Designing a nanobody against a HigA2-like protein

The target is a HigA2-like helix-turn-helix domain-containing protein from Cyanophyceae.

Target sequence: MTFEESSGNVFTDLGLSNADELFRRGKIGLQVLRILKQRNLKQHEISELLDIRQQALSHLMKEEFQRFSEGKLLIFLKRLNTEIT

Starting nanobody, numbered sequentially along the chain: EVQLVESGGGVVQPGGSLRLSCAASGFTISKYAMYWYRQAAGIERELIATIDRKGDVIYVDSVKGRFTISRDNSENTMYLQMNSLRAEDTGLYYCARDKSIISADYYWGQGTLVTVSS

Structure prediction before any mutation:
């Protein structure tokens, strides 16, 4: 049901040094997409809100979270979750 | 070329304060989101604070209310004011900038060491 219940961390299974960081990005990214789908915004509205070009938004909507840093994904989440100012 | 240089680290007692600086060159800091990370021994780097292009800030819960991120655009420098320091704040502190909008890679500084000990 919740985002956290479904997550696995394949990089930990492979012994990769940055596995936890990639896992966190996936969790944050899925939360961003969940909120975007609930808000029913048009693509240009999402681009303006998140301060990204539509090409970058396309990658986000395709769940290519590994293309975005943890910091950038947190900025997206804050802009979606909280005060719009 | 993009360079980030941290300074201001040192040894301080619990409850003390430090101000870290991140001097940037090769780009204008007001045009990019910037980050502070820290790394304690044996632990992965932890994102602790973010300032975006509009100046909006995000803090992780463990530092909220104690740390303040800011920037001085005229000096092209970002700051982290750290108050009410605790032993668990000990570590290397790094500033960072995204390499591009669709890249998960950062430009990193060399780090500045903060030691909080009695």
């Amino acid at each position: 049901m919740t985002f956290e219940e479904s997550s696995g961390n394949v990089f930990t299974d492979l012994g990769l040094s940055n596995a936890d960081e990639l896992f966190r990005r996936g969790k944050i990214g899925l939360q961003v997409l969940r909120i975007l789908k609930q808000r029913n915004l048009k693509q240009h509205e999402i681009s303006e809100l998140l301060d990204i070009r539509q090409q970058a938004l396309s990658h986000l909507m395709k769940e290519e979270f590994q293309r975005f840093s943890e910091g950038k994904l947190l900025i997206f989440l804050k802009r979606l979750n909280t005060e719009i100012t | 070329e993009v360079q980030l240089v941290e300074s201001g680290g040192g040894v301080v007692q619990p409850g003390g304060s430090l101000r870290l600086s991140c001097a940037a060159s090769g780009f204008t800091i007001s045009k990019y989101a910037m980050y502070w990370y820290r790394q304690a021994a044996g632990i992965e780097r932890e994102l602790i604070a973010t300032i975006d292009r509009k100046g909006d800030v995000i803090y992780v819960d463990s530092v909220k209310g104690r740390f303040t991120i800011s920037r001085d655009n005229s000096e092209n420098t970002m700051y982290l004011q750290m108050n009410s320091l605790r032993a668990e704040d000990t570590g290397l502190y790094y500033c960072a900038r995204d390499k591009s909008i669709i890249s998960a890679d950062y430009y990193w500084g060399q780090g500045t060491l903060v030691t909080v000990s009695s």

All structures and binding effects described here are computed predictions, not measurements.

Binder I101, in the CDR3 loop, rests against target I52 and K72. Does the I101E mutant bind more tightly than the starting design? Yes, it is predicted to, and it becomes the current lead. The glutamate lies along target I52, R53 and A56 and hydrogen-bonds to that arginine's backbone. An acid probably suits this positively charged neighborhood.

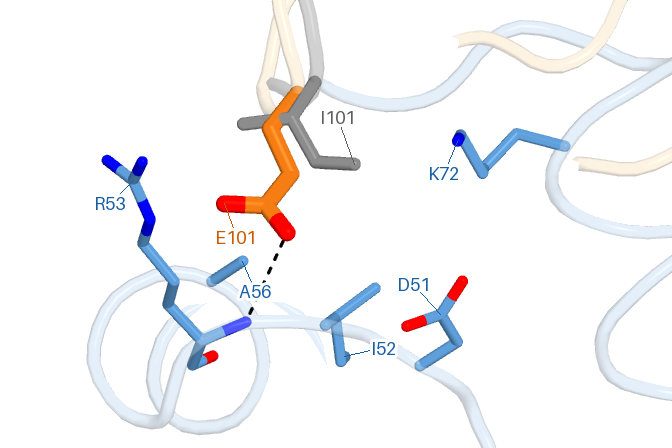
I101E beside target I52, R53, A56 and K72, with the old side chain gray, the new one orange and target residues blue. These views use one predicted model apiece and draw its polar contacts as dashes; the discussion ignores those that don't recur across predictions.

Binder I58, in CDR2, covers target L74, I75 and K78, while E101 holds the target's R53 backbone. If I58H and E101D are made together, does binding suffer? No, it is expected to hold steady, and the current lead stays. H58 keeps only K78 and D101 merely grazes the target, but binder L47 gains contact with target E70 and L74, which may compensate.

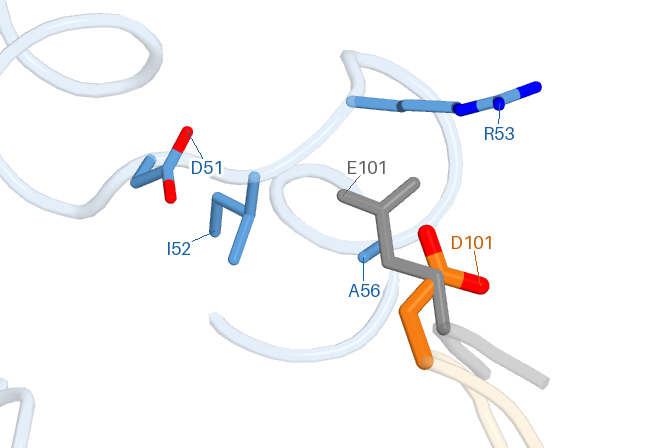
E101D near target D51, I52, R53 and A56.

The binder's own R53, in CDR2, forms a salt bridge with target D51. Does binding survive R53F intact? No, predicted binding weakens, and the swap is dropped. The ring still touches D51 but cannot pair with its charge, which likely explains the loss.

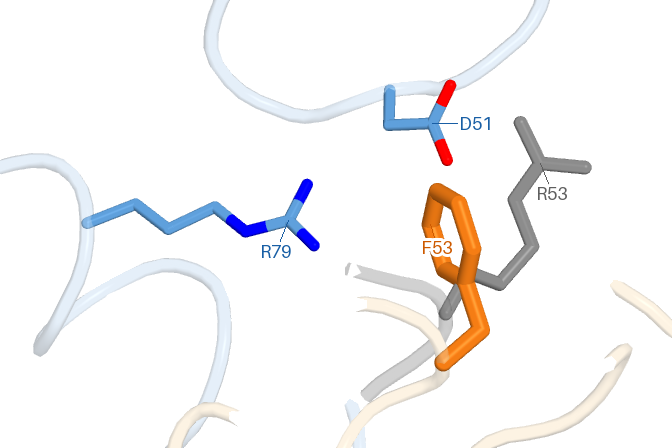
Binder R53F near target D51 and R79.

Binder Y35, in CDR1, touches target G71 and hydrogen-bonds to the K72 backbone, while S103 in CDR3 pairs backbones with target R67. How does binding shift, if at all, with Y35F and S103T? It shifts downward in the prediction, so neither is kept. F35 meets target G71 and I75 but lacks the hydroxyl for a hydrogen bond, and T103 only brushes R67. Either lost bond could be responsible.

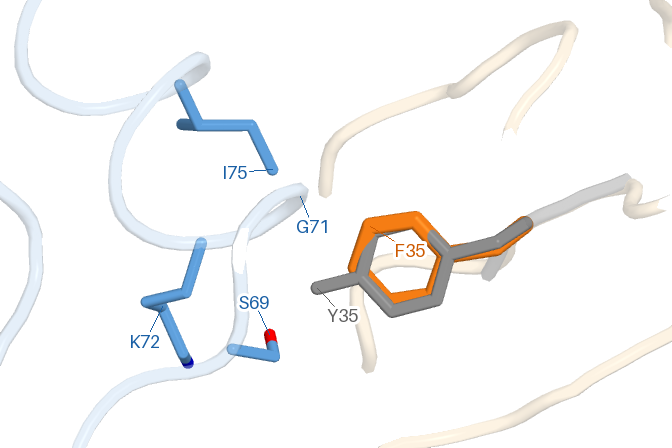
Y35F beside target S69, G71, K72 and I75.

The backbone of binder V57, in CDR2, bonds to target K78, and A104 in CDR3 skims target R25 and Q66 through S69. Does the V57T, A104L mutant gain or lose affinity? It loses predicted affinity and is set aside. T57 keeps the bond and L104 reaches target Q66, but binder E44 loses its salt bridge to target R24, and binder Y106 its bond to target G71. The bulkier leucine may nudge the binder out of place.

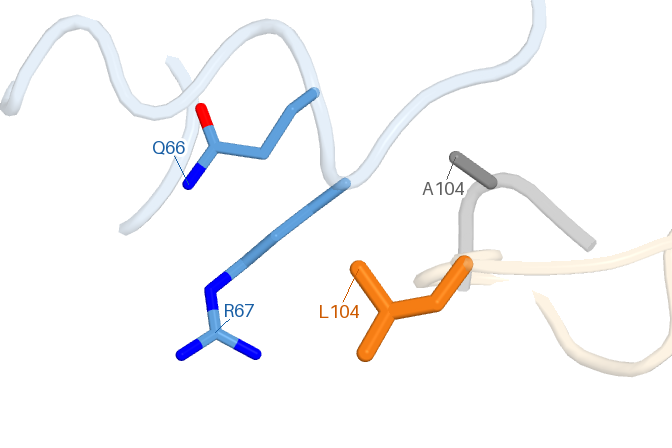
A104L near target Q66 and R67, with the old binder laid onto the new pose.

Binder E101 lies along target I52, R53 and A56, and its neighbor I102 sits on target A56 and H59. Does the E101D, I102D mutant bind more tightly than the current lead? No, less tightly by the prediction, so the lead stands. Both aspartates form salt bridges with target R53, apparently too little reward. Since an earlier mutant tolerates E101D, losing the hydrophobic side chain at 102 is the likelier cause.

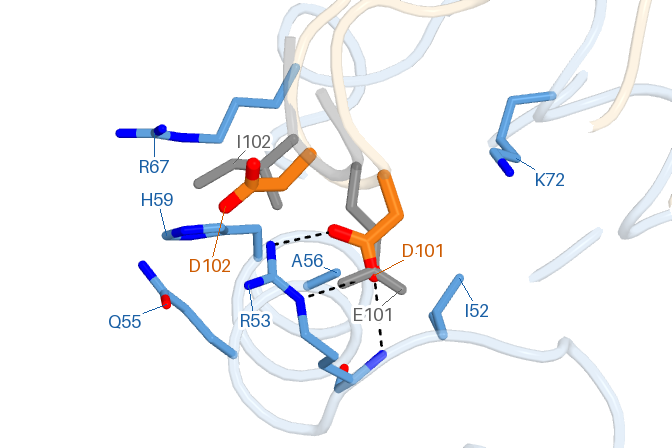
E101D and I102D near target R53, A56, H59 and K72.

Binder K54, in CDR2, presses against the likewise positive target R79, and A104 has only glancing contacts around target R67. Would binding suffer with K54Y and A104P? No, it is actually predicted to improve, and both swaps enter the current lead. Y54 touches R79 without repulsion and hydrogen-bonds to target D51. P104 settles against R67, and binder S103 gains a backbone bond to target S69. Charge relief and a stiffer loop may both contribute.

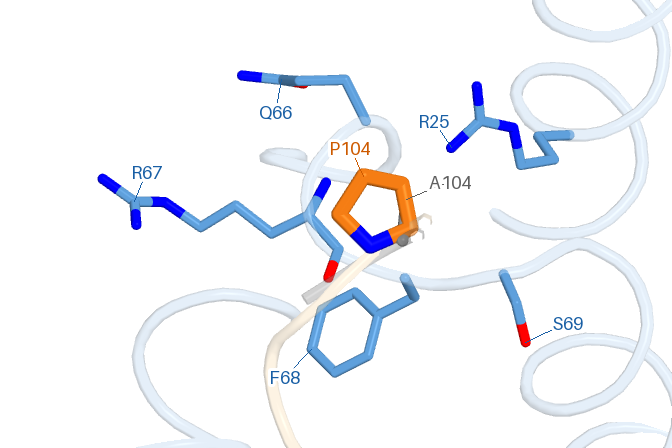
A104P beside target R25, Q66, R67, F68 and S69.

Binder A33, in CDR1, scarcely reaches target I75, while P104 leans on target R67. Does binding come through A33D and P104H intact? No, modelled binding weakens, and both are discarded. D33 forms a salt bridge with target K72, and H104 touches target R25 and bonds to the Q66 backbone. However, binder R53 now lies near the positive target K72 and R79. That repulsion, an acid against I75 or the missing proline could outweigh the gains.

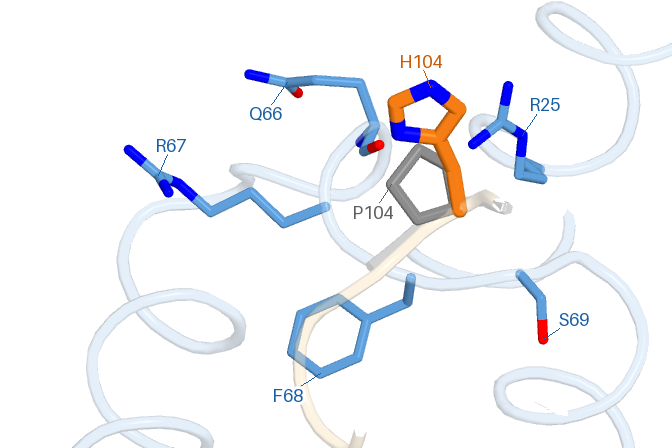
P104H near target R25, Q66 and R67.

Which way does binding move, if at all, when P104Q alone replaces the proline resting on target R67? It moves sharply downward in the prediction, so proline stays. Glutamine makes only faint contact with target R25, Q66 and R67, and binder I102 loses target Q55. This single swap suggests that proline's compact, rigid ring helps seat CDR3.

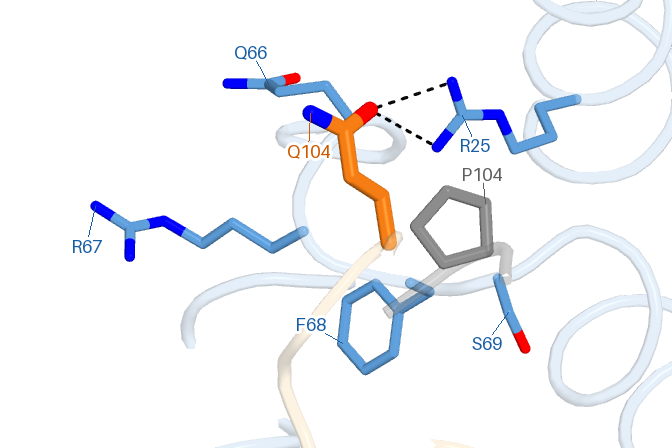
P104Q near target R25, Q66 and R67.

Binder R53 pairs with target D51, and S103 makes backbone bonds to target R67 and S69. Is affinity gained or lost with R53N and S103Y? Much predicted affinity is lost, and the current lead is unchanged. N53 trades the salt bridge for hydrogen bonds to target D51 and R79, while binder Y54 lets go of D51. Y103 bonds to R67 but no longer to S69. Disruption in either loop could account for the drop.

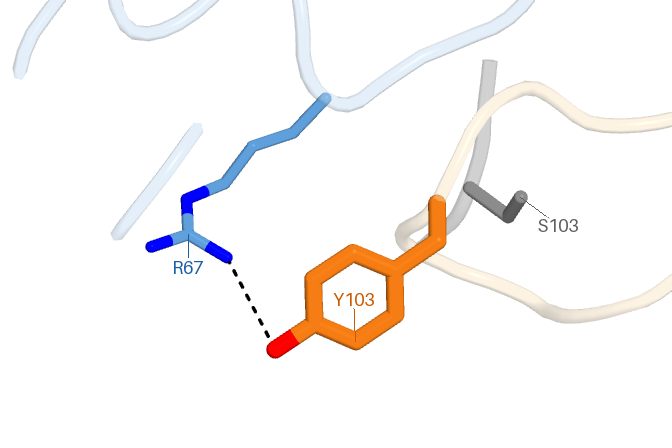
S103Y beside target R67.

Binder A33 hardly meets target I75, whereas I58 lies across target L74, I75 and K78. Does the A33F, I58V mutant bind more tightly than the current lead? Yes, it is computed to bind more tightly and takes over as lead. F33 nestles against target K72 and I75, and V58 keeps isoleucine's partners. Binder Y35 switches its hydrogen bond to target S69, and binder Y37 gains one to target E21. Filling space at 33 plausibly helps, though neither swap is tested alone.

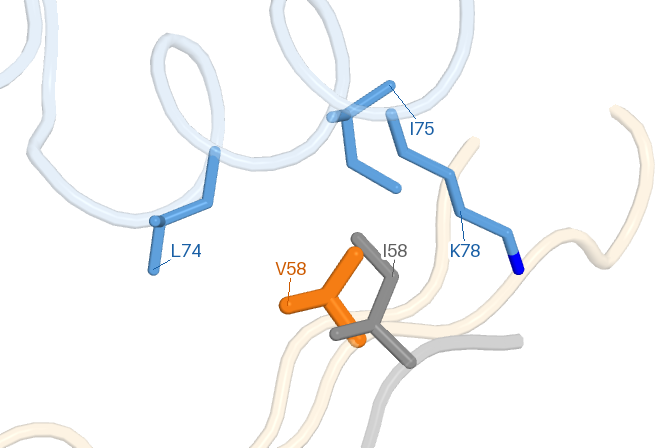
I58V against target L74, I75 and K78.

Binder D52, in CDR2, touches target I75 and forms a salt bridge with R79, while the backbone of P104 now bonds to target R25. If D52M and P104T are made, does binding suffer? Yes, predicted binding suffers badly, and neither is kept. M52 lies against target L50, D51 and R79, and T104 against F68 and S69. The pose shifts, and binder Y35 loses target S69 and G71. Losing the charge pair, the proline or both probably unseats the binder.

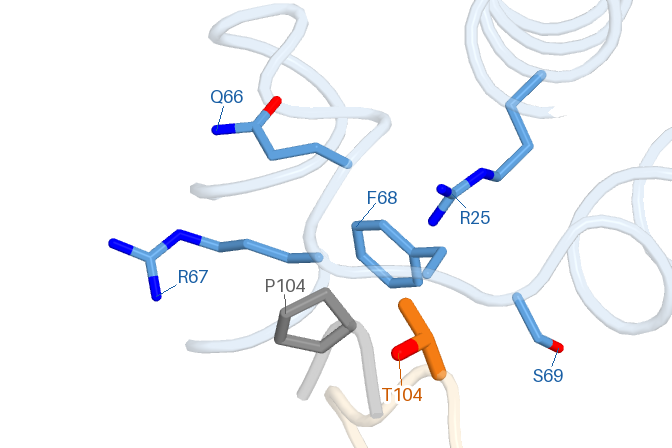
P104T near target R25, F68 and S69.

Binder I102 now fits against target A56, H59 and F68. Does binding survive I102A intact? No, it is expected to weaken, so isoleucine remains. Alanine reaches only A56. Together with the earlier aspartate mutant, this suggests that the patch prefers a sizeable hydrophobic side chain.

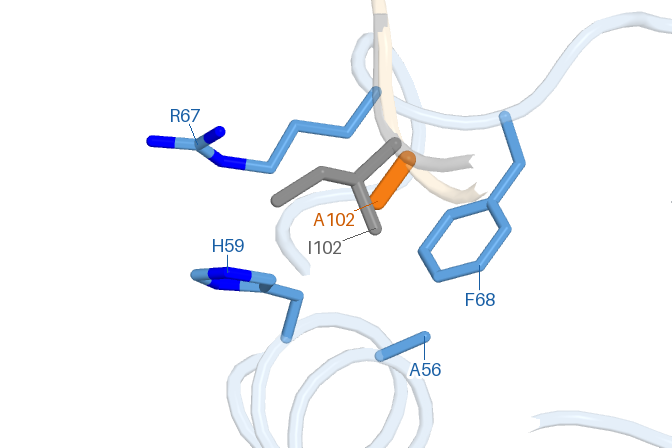
I102A beside target A56, H59, R67 and F68.

In CDR2, binder T50 sits against target G71 and I75, and D56 lightly touches target I75 and K78. How does binding shift, if at all, with T50R and D56N? It falls steeply in the prediction, and the pair is dropped. The binder cannot be placed reliably on the target, so contacts offer no explanation. One possibility is that arginine is too long for threonine's space.

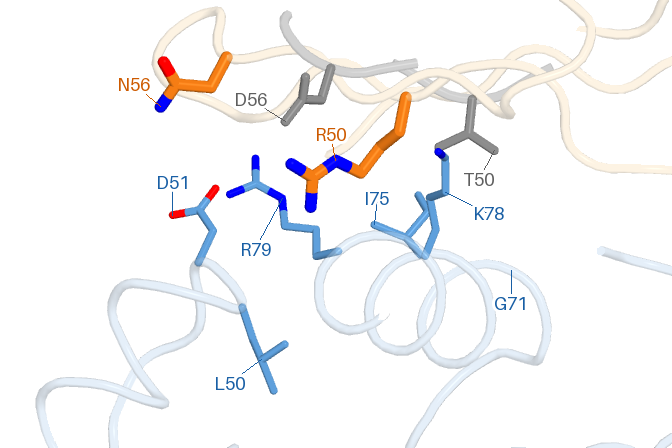
T50R and D56N with target G71, I75, K78 and R79.

Binder V57 bonds to target K78 through its backbone. Does V57T by itself gain or lose affinity? Neither; predicted affinity is about the same, and the current lead keeps valine. The bond persists, as it needs no particular side chain, and binder D56 adds a salt bridge to K78 without evident benefit. This points toward A104L as the trouble in the earlier pairing, although the lead has since changed.

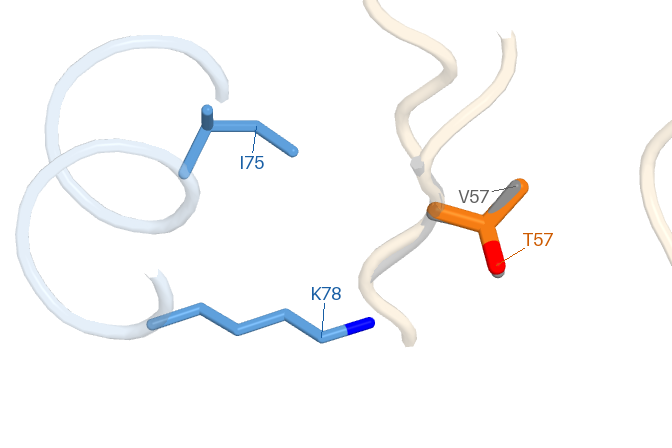
V57T near target I75 and K78.

Binder T50 contacts target G71 and I75, and Y54 hydrogen-bonds to target D51. Does the T50Y, Y54D mutant bind more tightly than the current lead? No, far less tightly in the model, and it is set aside. Y50 keeps only I75, D54 puts a negative charge beside D51, and binder Y35 loses target S69. Crowding at 50 and repulsion at 54 are both plausible causes.

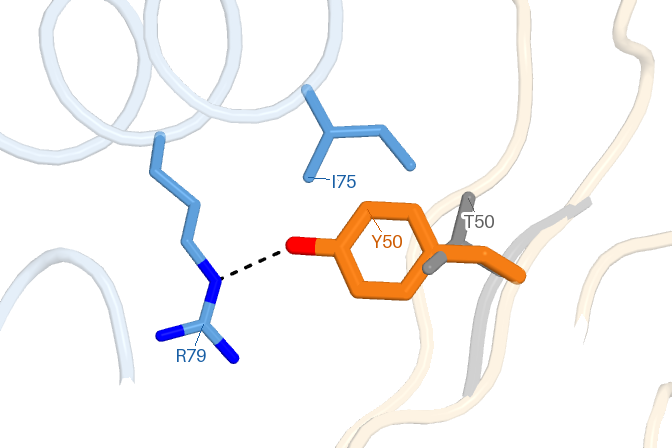
T50Y near target I75 and R79, with the old binder laid onto the new pose.

Binder R53 pairs with target D51, while Y106 in CDR3 touches target S69 and hydrogen-bonds to E21 and R25. Would binding suffer with R53N and Y106W? Yes, it is predicted to suffer, so neither is adopted. N53 again replaces the salt bridge with hydrogen bonds to target D51 and R79, and W106 retains only S69. The lost charge or the lost hydroxyl could each matter.

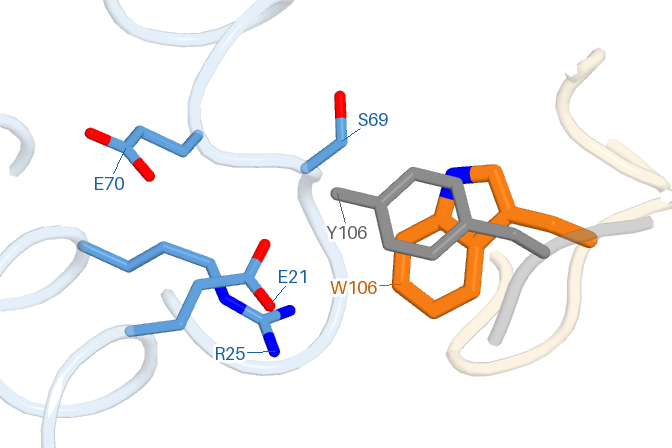
Y106W beside target E21, R25, S69 and E70.

The best design overall carries A33F, K54Y, I58V, I101E and A104P. It is predicted to bind far better than the starting nanobody, with a confidently modelled interface.

Final sequence: EVQLVESGGGVVQPGGSLRLSCAASGFTISKYFMYWYRQAAGIERELIATIDRYGDVVYVDSVKGRFTISRDNSENTMYLQMNSLRAEDTGLYYCARDKSEISPDYYWGQGTLVTVSS

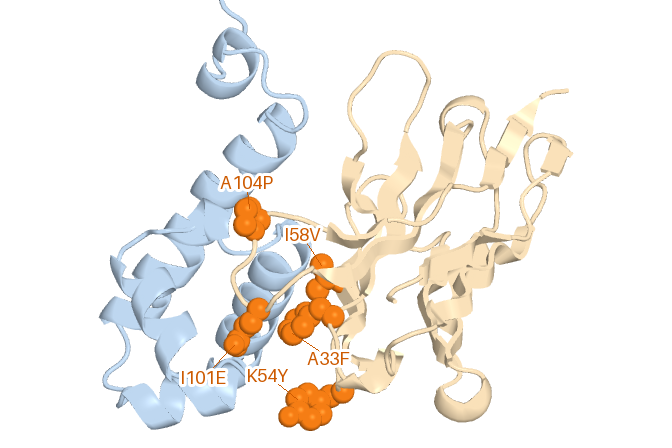
The whole final complex, with the target pale blue, the binder pale orange and the changed side chains as orange spheres.

The predictions favor a binder that covers the target helix from E70 to R79 with closely fitting side chains: aromatic F33 and Y35, small T50, and aliphatic L47 and V58. Alongside, they favor matched polar partners, with binder D52 facing target R79, and binder R53 and Y54 facing target D51.

In CDR3, they favor an acid at 101 near target R53, a substantial hydrophobic residue at 102 against target A56, H59 and F68, serine at 103 and proline at 104. Binder D98 pairs with target K72, and tyrosines at 35, 37 and 106 supply hydrogen bonds around target S69, E21 and R25.

The clearest predicted costs come from replacing binder P104, shrinking I102 or removing the charge of binder R53. Paired swaps also caution, less directly, against bulk at 50, an acid at 54, and giving up D52 or the hydroxyls of Y35 and Y106. An added salt bridge does not by itself ensure better predicted binding.